The target, the middle component of a three-component ABC system from Yersiniaceae: MSSIIVNLATLHYSPIILQSVMSSFYHKIEPQKNNILLSYLVIPLFSNSKTFSFFKNAKRSTNTGKLTSTLITFSNKKENIIGLSERIFEFKELTNSCIQILIDSKAIVINENMSIELSNTEATLNTLDEKKIKSISNMAEILTEFDISSTFRILGINKL

The starting design, an 87-residue minibinder: SAEEAAAQAAMRRLQRFAALRLFPPGRPPRLEDYDDPEDYLEDLLEFNERFLLGGEDQPPVPEADRAEIMEALRILRRFALKELRAQ

The site centres on the target's N-terminal stretch, where Ile4, Ile5, Leu8, Leu11 and His12 offer a largely nonpolar surface to the binder's three helices. The end of binder helix 1 and the following loop reach a second patch, formed by target Ile17, Ser47, Ser49, Phe52 and Lys132. All structures and binding effects here come from computation rather than measurement. Each variant is compared with the parent, the best design so far.

Problem: What is the effect of isoleucine in place of Phe23, in the binder loop after helix 1?

Solution: It is predicted to strengthen binding greatly, and the variant becomes the parent. Isoleucine keeps the ring's contacts with target Ser49 and Phe52 but trades Ser47 for the nonpolar Phe46. Binder Leu22 also reaches target Ile17, and binder Asp57 engages target Ser53 and Lys56. A compact, branched side chain may let the loop settle better.

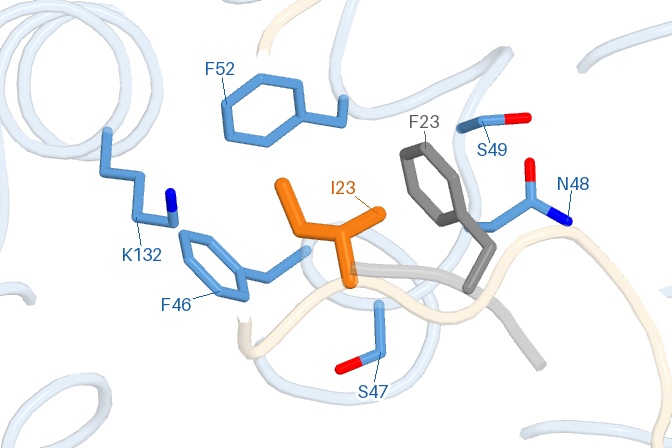
Isoleucine (orange) in place of binder Phe23 (gray), with target residues including Phe46, Ser49 and Phe52 (blue). In every panel, a dashed line is a polar contact in that particular model; the text goes by what most predictions agree on, which may be fewer bonds.

Problem: How does the binder fare with arginine in place of loop residue Pro24 and valine in place of Leu44 in helix 2?

Solution: The pair is predicted to strengthen binding, and both substitutions carry forward. Proline touches target His12 and Ser47. Arginine keeps His12, lies against Phe91, forms a salt bridge with Glu90 and makes a backbone hydrogen bond with Ser47, while binder Arg27 gives up its own bridge to Glu90. Valine, like leucine, meets target Leu8 and Ala9. The contacts suggest arginine matters more, but neither substitution is tested alone.

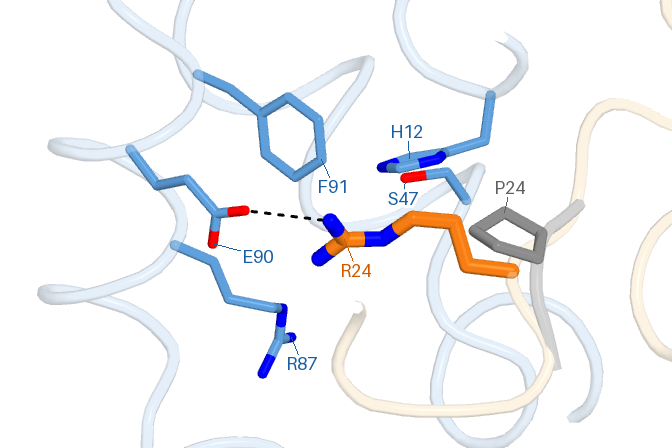
Arginine in place of binder Pro24, with target His12, Ser47, Glu90 and Phe91.

Problem: What follows from phenylalanine in place of Leu20 in binder helix 1 and tyrosine in place of Leu76 in helix 3?

Solution: Binding is predicted to weaken greatly, so the parent stays. Position 20 loses its backbone hydrogen bond to target Lys132, and the new ring only grazes the target. Tyrosine retains leucine's contacts with target Ile4 and Leu8 and adds a hydrogen bond to the Ile4 backbone. Either bulkier residue could disturb the fit.

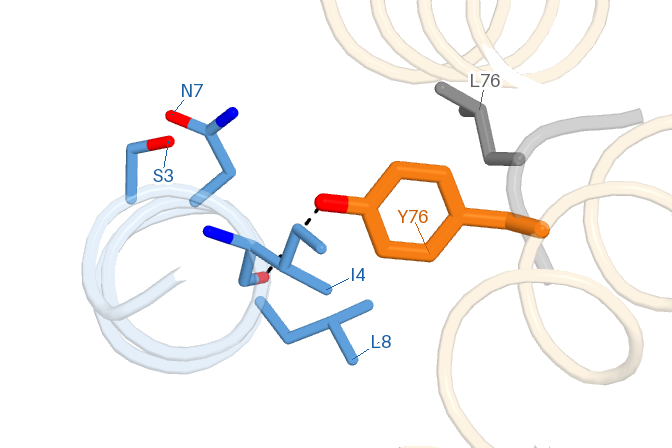
Tyrosine in place of binder Leu76, with target Ile4, Asn7 and Leu8.

Problem: What happens with phenylalanine back in place of binder Ile23?

Solution: The reversal is predicted to weaken binding sharply and is dropped. The ring touches target Ser47 and Asn48 as well as Ser49 and Phe52, but binder Ala19 and Leu22 lose target Ile17, and binder Leu20 loses its bond to target Lys132. The ring seems to gain contact at its neighbours' expense.

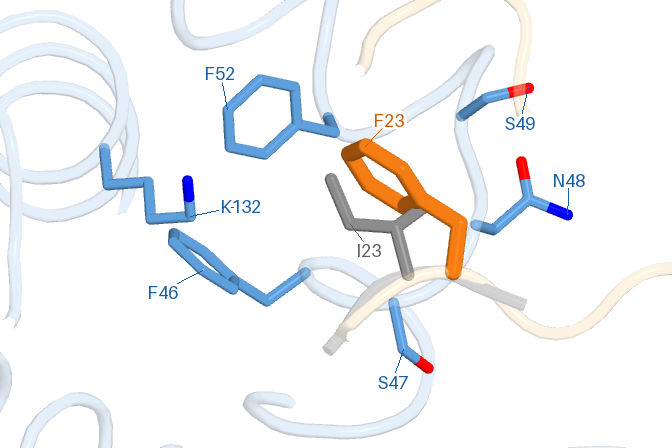
Phenylalanine in place of binder Ile23, with target Ser47, Asn48, Ser49 and Phe52.

Problem: What if phenylalanine in place of Ile23 comes with glutamate in place of Asn48 in binder helix 2?

Solution: This combination is predicted to weaken binding greatly, and neither substitution is kept. In the parent, binder Asn48 touches target Leu11 and hydrogen-bonds to the Leu8 backbone. The variant cannot be placed reliably on the target, so its contacts are unknown. Phenylalanine alone is already costly, leaving glutamate's share unclear.

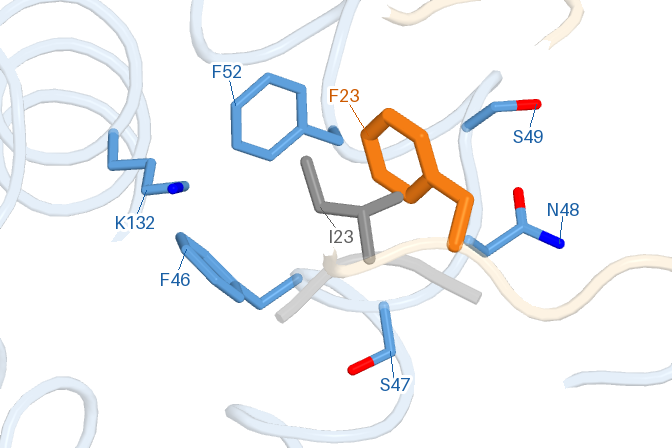
Phenylalanine in place of binder Ile23, with target Phe46, Ser49 and Phe52.

Problem: What comes of tyrosine in place of both Gln15 in binder helix 1 and Phe47 in helix 2?

Solution: Together they are predicted to strengthen binding, giving a new parent. Glutamine touches only target Leu11, whereas Tyr15 spans Leu11 and Ile17. Binder Tyr47 rests on target His12, as phenylalanine does. Covering more nonpolar surface from position 15 is a plausible explanation, though the gain belongs to the pair.

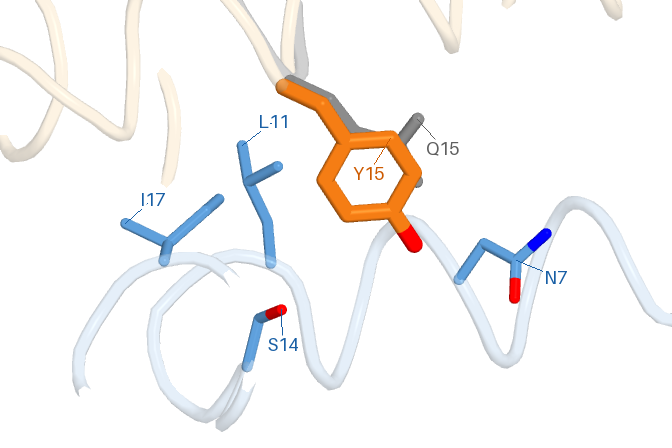
Tyrosine in place of binder Gln15, with target Leu11 and Ile17.

Problem: How does the binder respond to arginine in place of Tyr15 and phenylalanine in place of Ile23?

Solution: Predicted binding weakens greatly, and the parent stands. Arginine hydrogen-bonds to target Asn7 but abandons Leu11 and Ile17. Phenylalanine keeps target Ser49 without Phe52, and binder Arg24 loses its salt bridge. Lost nonpolar contact at either substituted position may contribute.

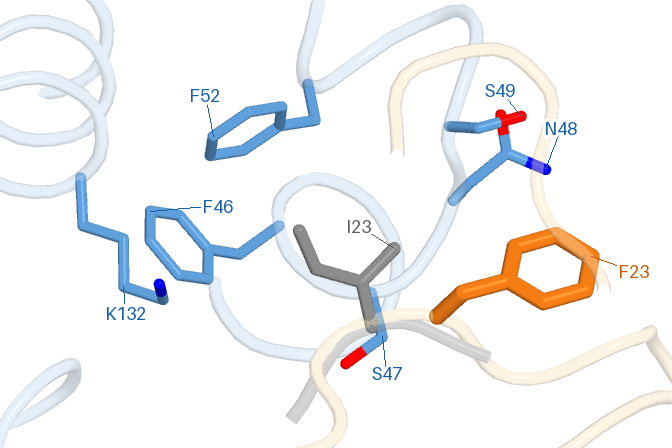
Phenylalanine in place of binder Ile23, shown with target Ser49 and Phe52.

Problem: What does serine in place of Ala19 do in binder helix 1?

Solution: Predicted binding is essentially unchanged, and alanine stays. Both residues touch target Ile17, which suggests there is room for a small hydroxyl group but no reward for it.

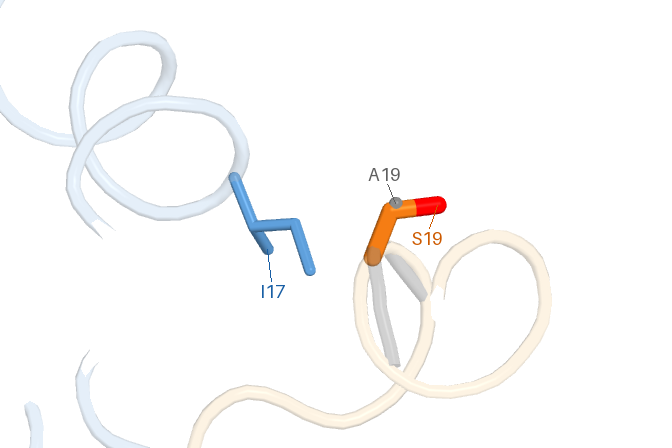
Serine in place of binder Ala19, with target Ile17.

Problem: What about serine in place of binder Ala19 together with alanine in place of Leu76?

Solution: This variant is predicted to weaken binding and is set aside. Serine still meets target Ile17, while position 76 keeps target Leu8 but no longer reaches Ile4. Since serine alone is neutral, the shortened side chain at 76 is the likely cause, leaving nonpolar surface less well covered.

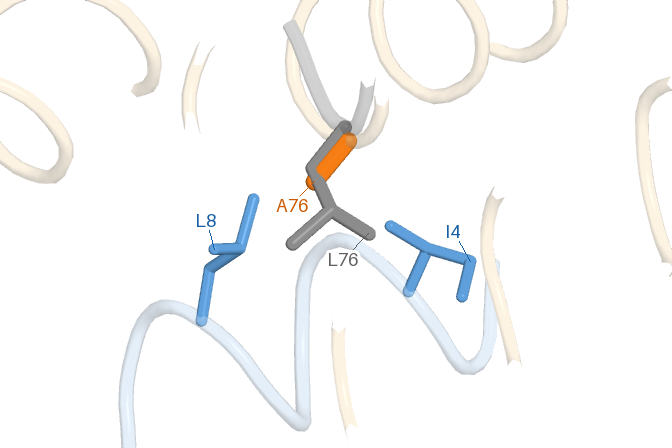
Alanine in place of binder Leu76, with target Ile4 and Leu8.

Problem: How does phenylalanine in place of Leu52, in binder helix 2, affect binding?

Solution: It is predicted to weaken binding greatly, so leucine remains. Either side chain touches target Leu11, but with the ring present, binder Leu14, Ala19 and Leu22 lose target Leu11, Ile17 and Leu18, respectively. Despite some new contacts elsewhere, the extra bulk appears to unsettle helix 1 and its loop.

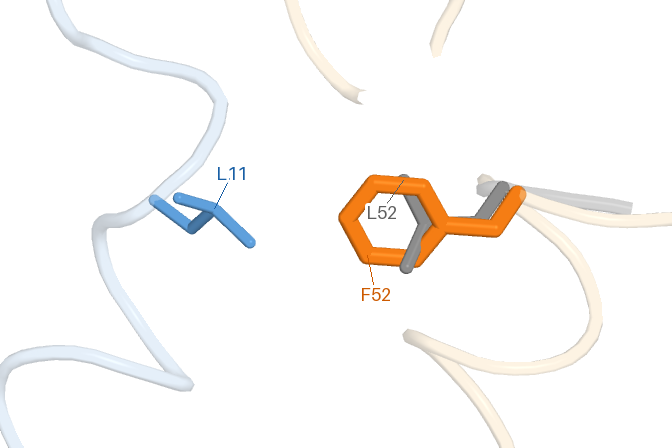
Phenylalanine in place of binder Leu52, with target Leu11.

Problem: With binder Tyr15 and Tyr47 present, what does phenylalanine in place of Ile23 do on its own?

Solution: Binding is again predicted to weaken greatly, and isoleucine is retained. The parent's Ile23 sits against target Ser49 and Phe52, but the variant has no dependable bound arrangement to compare. The tyrosines apparently do not make up for the ring.

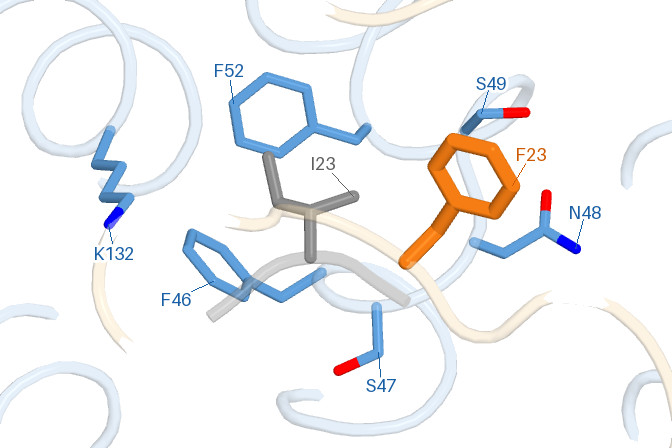
Phenylalanine in place of binder Ile23, with target Phe46, Phe52 and Lys132.

Problem: What results from tryptophan in place of both Arg21 in binder helix 1 and Leu52?

Solution: The two are predicted to weaken binding severely and are discarded. Position 21 exchanges a backbone hydrogen bond to target Lys132 for a glancing touch, and position 52 moves from target Leu11 to His12. Binder Ile23 also loses target Ser49 and Phe52. Crowding at binder position 52 would fit the phenylalanine result there, though Trp21 may contribute.

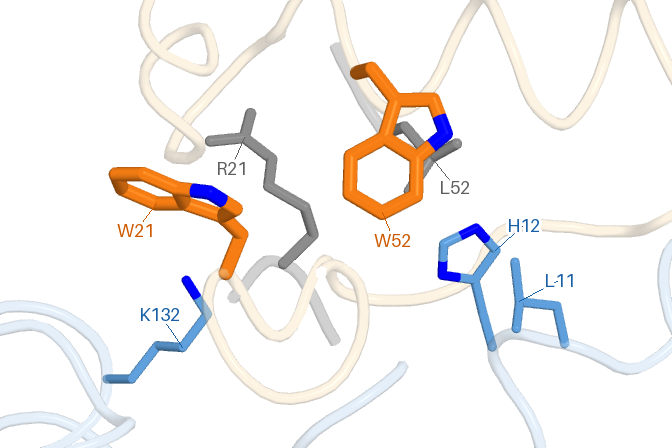
Tryptophan in place of binder Leu52 and Arg21, with target Leu11, His12 and Lys132.

Problem: What is the outcome with valine in place of binder Ala19 and leucine in place of loop residue Pro28?

Solution: A large weakening is predicted, and the parent is kept. Valine preserves the contact with target Ile17, and leucine adds target Ala9 to proline's contact with His12, although binder Asn48 loses target Leu11. These contacts do not explain so large an effect. Losing proline's rigidity or placing a beta-branched residue in a helix might.

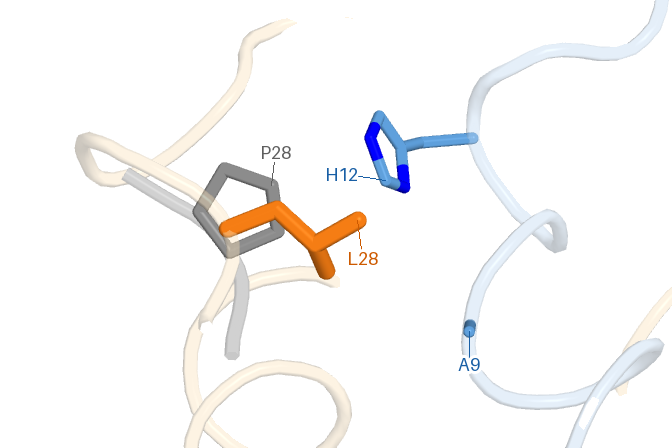
Leucine in place of binder Pro28, with target Ala9 and His12.

Problem: How does phenylalanine in place of Leu45 fare in binder helix 2?

Solution: Binding is predicted to stay about the same, so the parent continues. Both side chains meet target Leu8, and gains and losses around target Ile4 and Ile5 may offset each other. This position seems to have room for a ring.

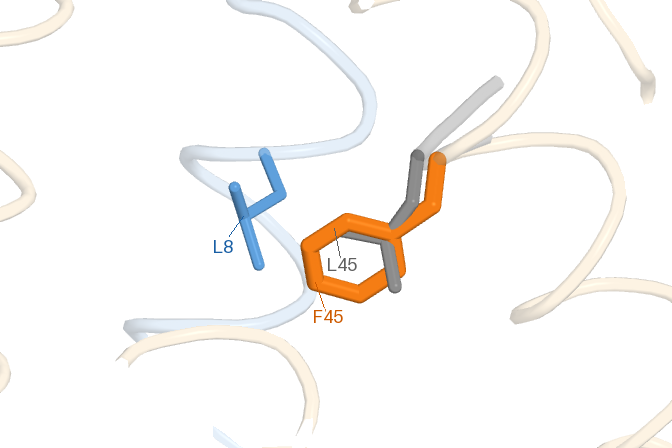
Phenylalanine in place of binder Leu45, with target Leu8.

Problem: What do phenylalanine in place of binder Ile23 and alanine in place of Leu76 do together?

Solution: They are predicted to weaken binding greatly, and neither carries forward. In the parent, these positions touch both target patches, at Ser49 and Phe52 and at Ile4 and Leu8. The variant's placement is too uncertain to read contacts from, but the outcome agrees with earlier variants carrying either substitution.

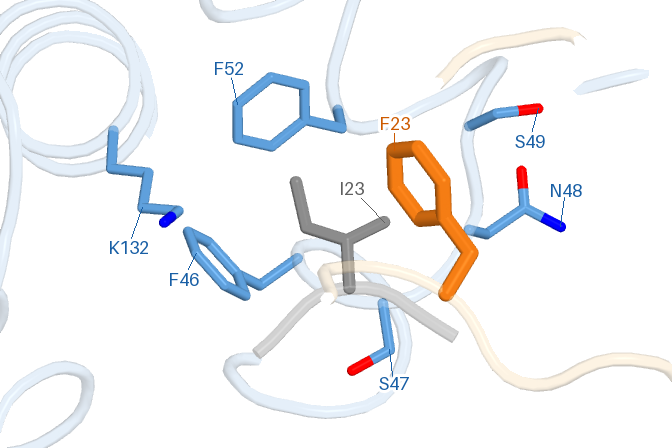
Phenylalanine in place of binder Ile23, with target Phe46, Ser49 and Phe52.

Problem: What happens with aspartate in place of binder Asn48 and glutamine in place of loop residue Glu56?

Solution: The pair makes little predicted difference and is not adopted. Aspartate still touches target Leu11 but, lacking asparagine's amide donor, loses the hydrogen bond to the Leu8 backbone. Glutamate only brushes target Lys131, and glutamine finds no lasting partner. The hydrogen bond appears dispensable, unless the second substitution compensates.

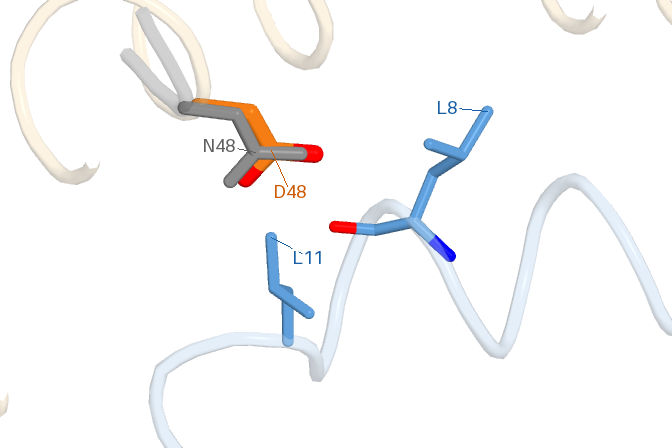
Aspartate in place of binder Asn48, with target Leu8 and Leu11.

Problem: What is the effect of alanine in place of binder Ile23?

Solution: It is predicted to weaken binding sharply, so isoleucine stays. Alanine loses target Ser49 and Phe52 without finding another partner. The binder shifts on the target, its Ala19 leaving target Ile17 and its Leu22 leaving target Leu18 and Phe46. Taken with the phenylalanine variants, this suggests that position 23 needs a side chain of intermediate size.

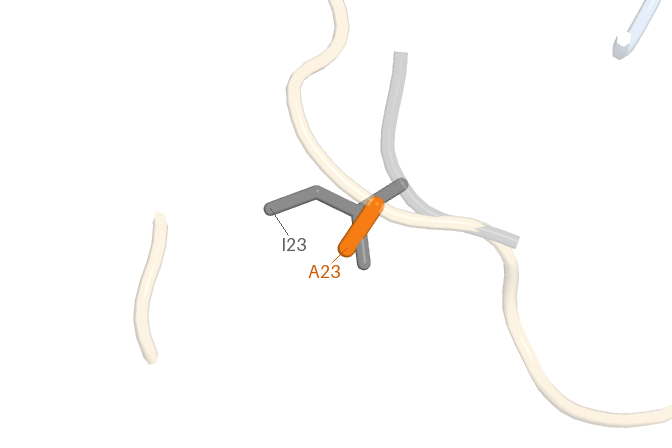
Alanine in place of binder Ile23, with the parent overlaid on the variant's pose.

Problem: What follows from lysine in place of both Leu20 in binder helix 1 and Phe79 in helix 3?

Solution: Predicted binding holds roughly steady, and the parent is retained. Position 20 keeps its hydrogen bond to target Lys132, which uses the binder's backbone, and binder Lys79 touches target Ile4 as the ring does. Lysine's long hydrocarbon stem may supply enough nonpolar contact while its charge faces solvent.

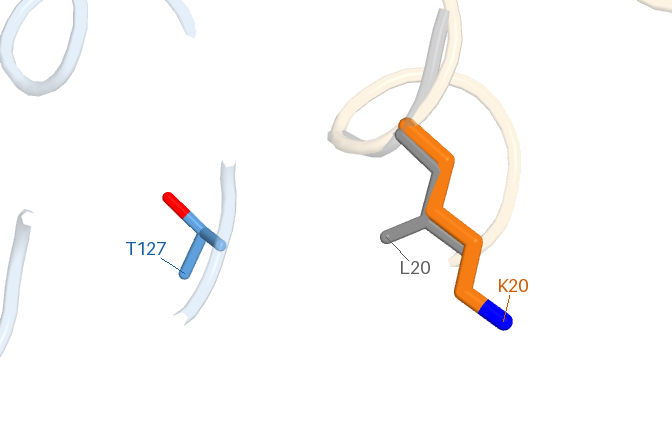
Lysine in place of binder Leu20, with target Thr127.

The best design overall carries tyrosine in place of Gln15 and Phe47, isoleucine in place of Phe23, arginine in place of Pro24 and valine in place of Leu44. It is predicted to bind far more strongly than the starting design, and its interface is modelled with confidence.

Its sequence: SAEEAAAQAAMRRLYRFAALRLIRPGRPPRLEDYDDPEDYLEDVLEYNERFLLGGEDQPPVPEADRAEIMEALRILRRFALKELRAQ

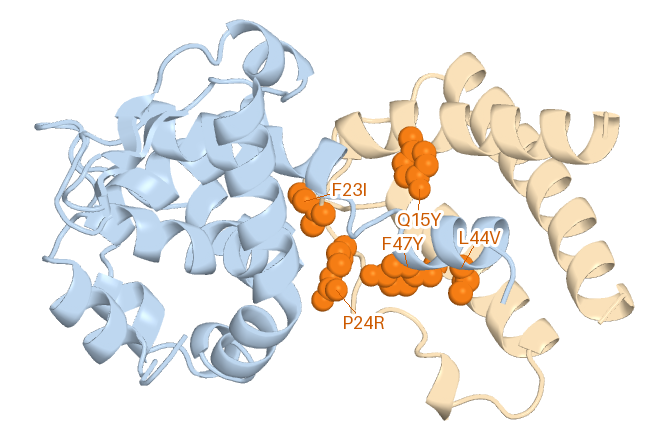
The final complex, with the target in pale blue, the binder in pale orange and the side chains that differ from the start as orange spheres.

For this target, the predictions favor closely fitted, mostly nonpolar cover of both patches. Binder Met11, Val44, Leu45 and Leu76 surround target Leu8, with Leu76 also reaching target Ile4, while binder Leu14, Tyr15, Tyr47, Phe51 and Leu52 cover target Leu11 and His12. At the second patch, binder Leu22 lies against target Ile17, Leu18 and Phe46, and the clearest preference is for a medium-sized, branched isoleucine at binder position 23, beside target Phe52. An arginine at 24 that reaches target Glu90 and a tyrosine at 15 that spans target Leu11 and Ile17 also appear favorable, although each gain comes from a pair of substitutions.

The predictions argue against phenylalanine or alanine at binder position 23, large rings at 52 and alanine at 76. Evidence from pairs alone also urges caution with rings at 20 and 21, where the binder's backbone meets target Lys132. Serine at 19, phenylalanine at 45 and lysines at 20 and 79 are tolerated without predicted gain.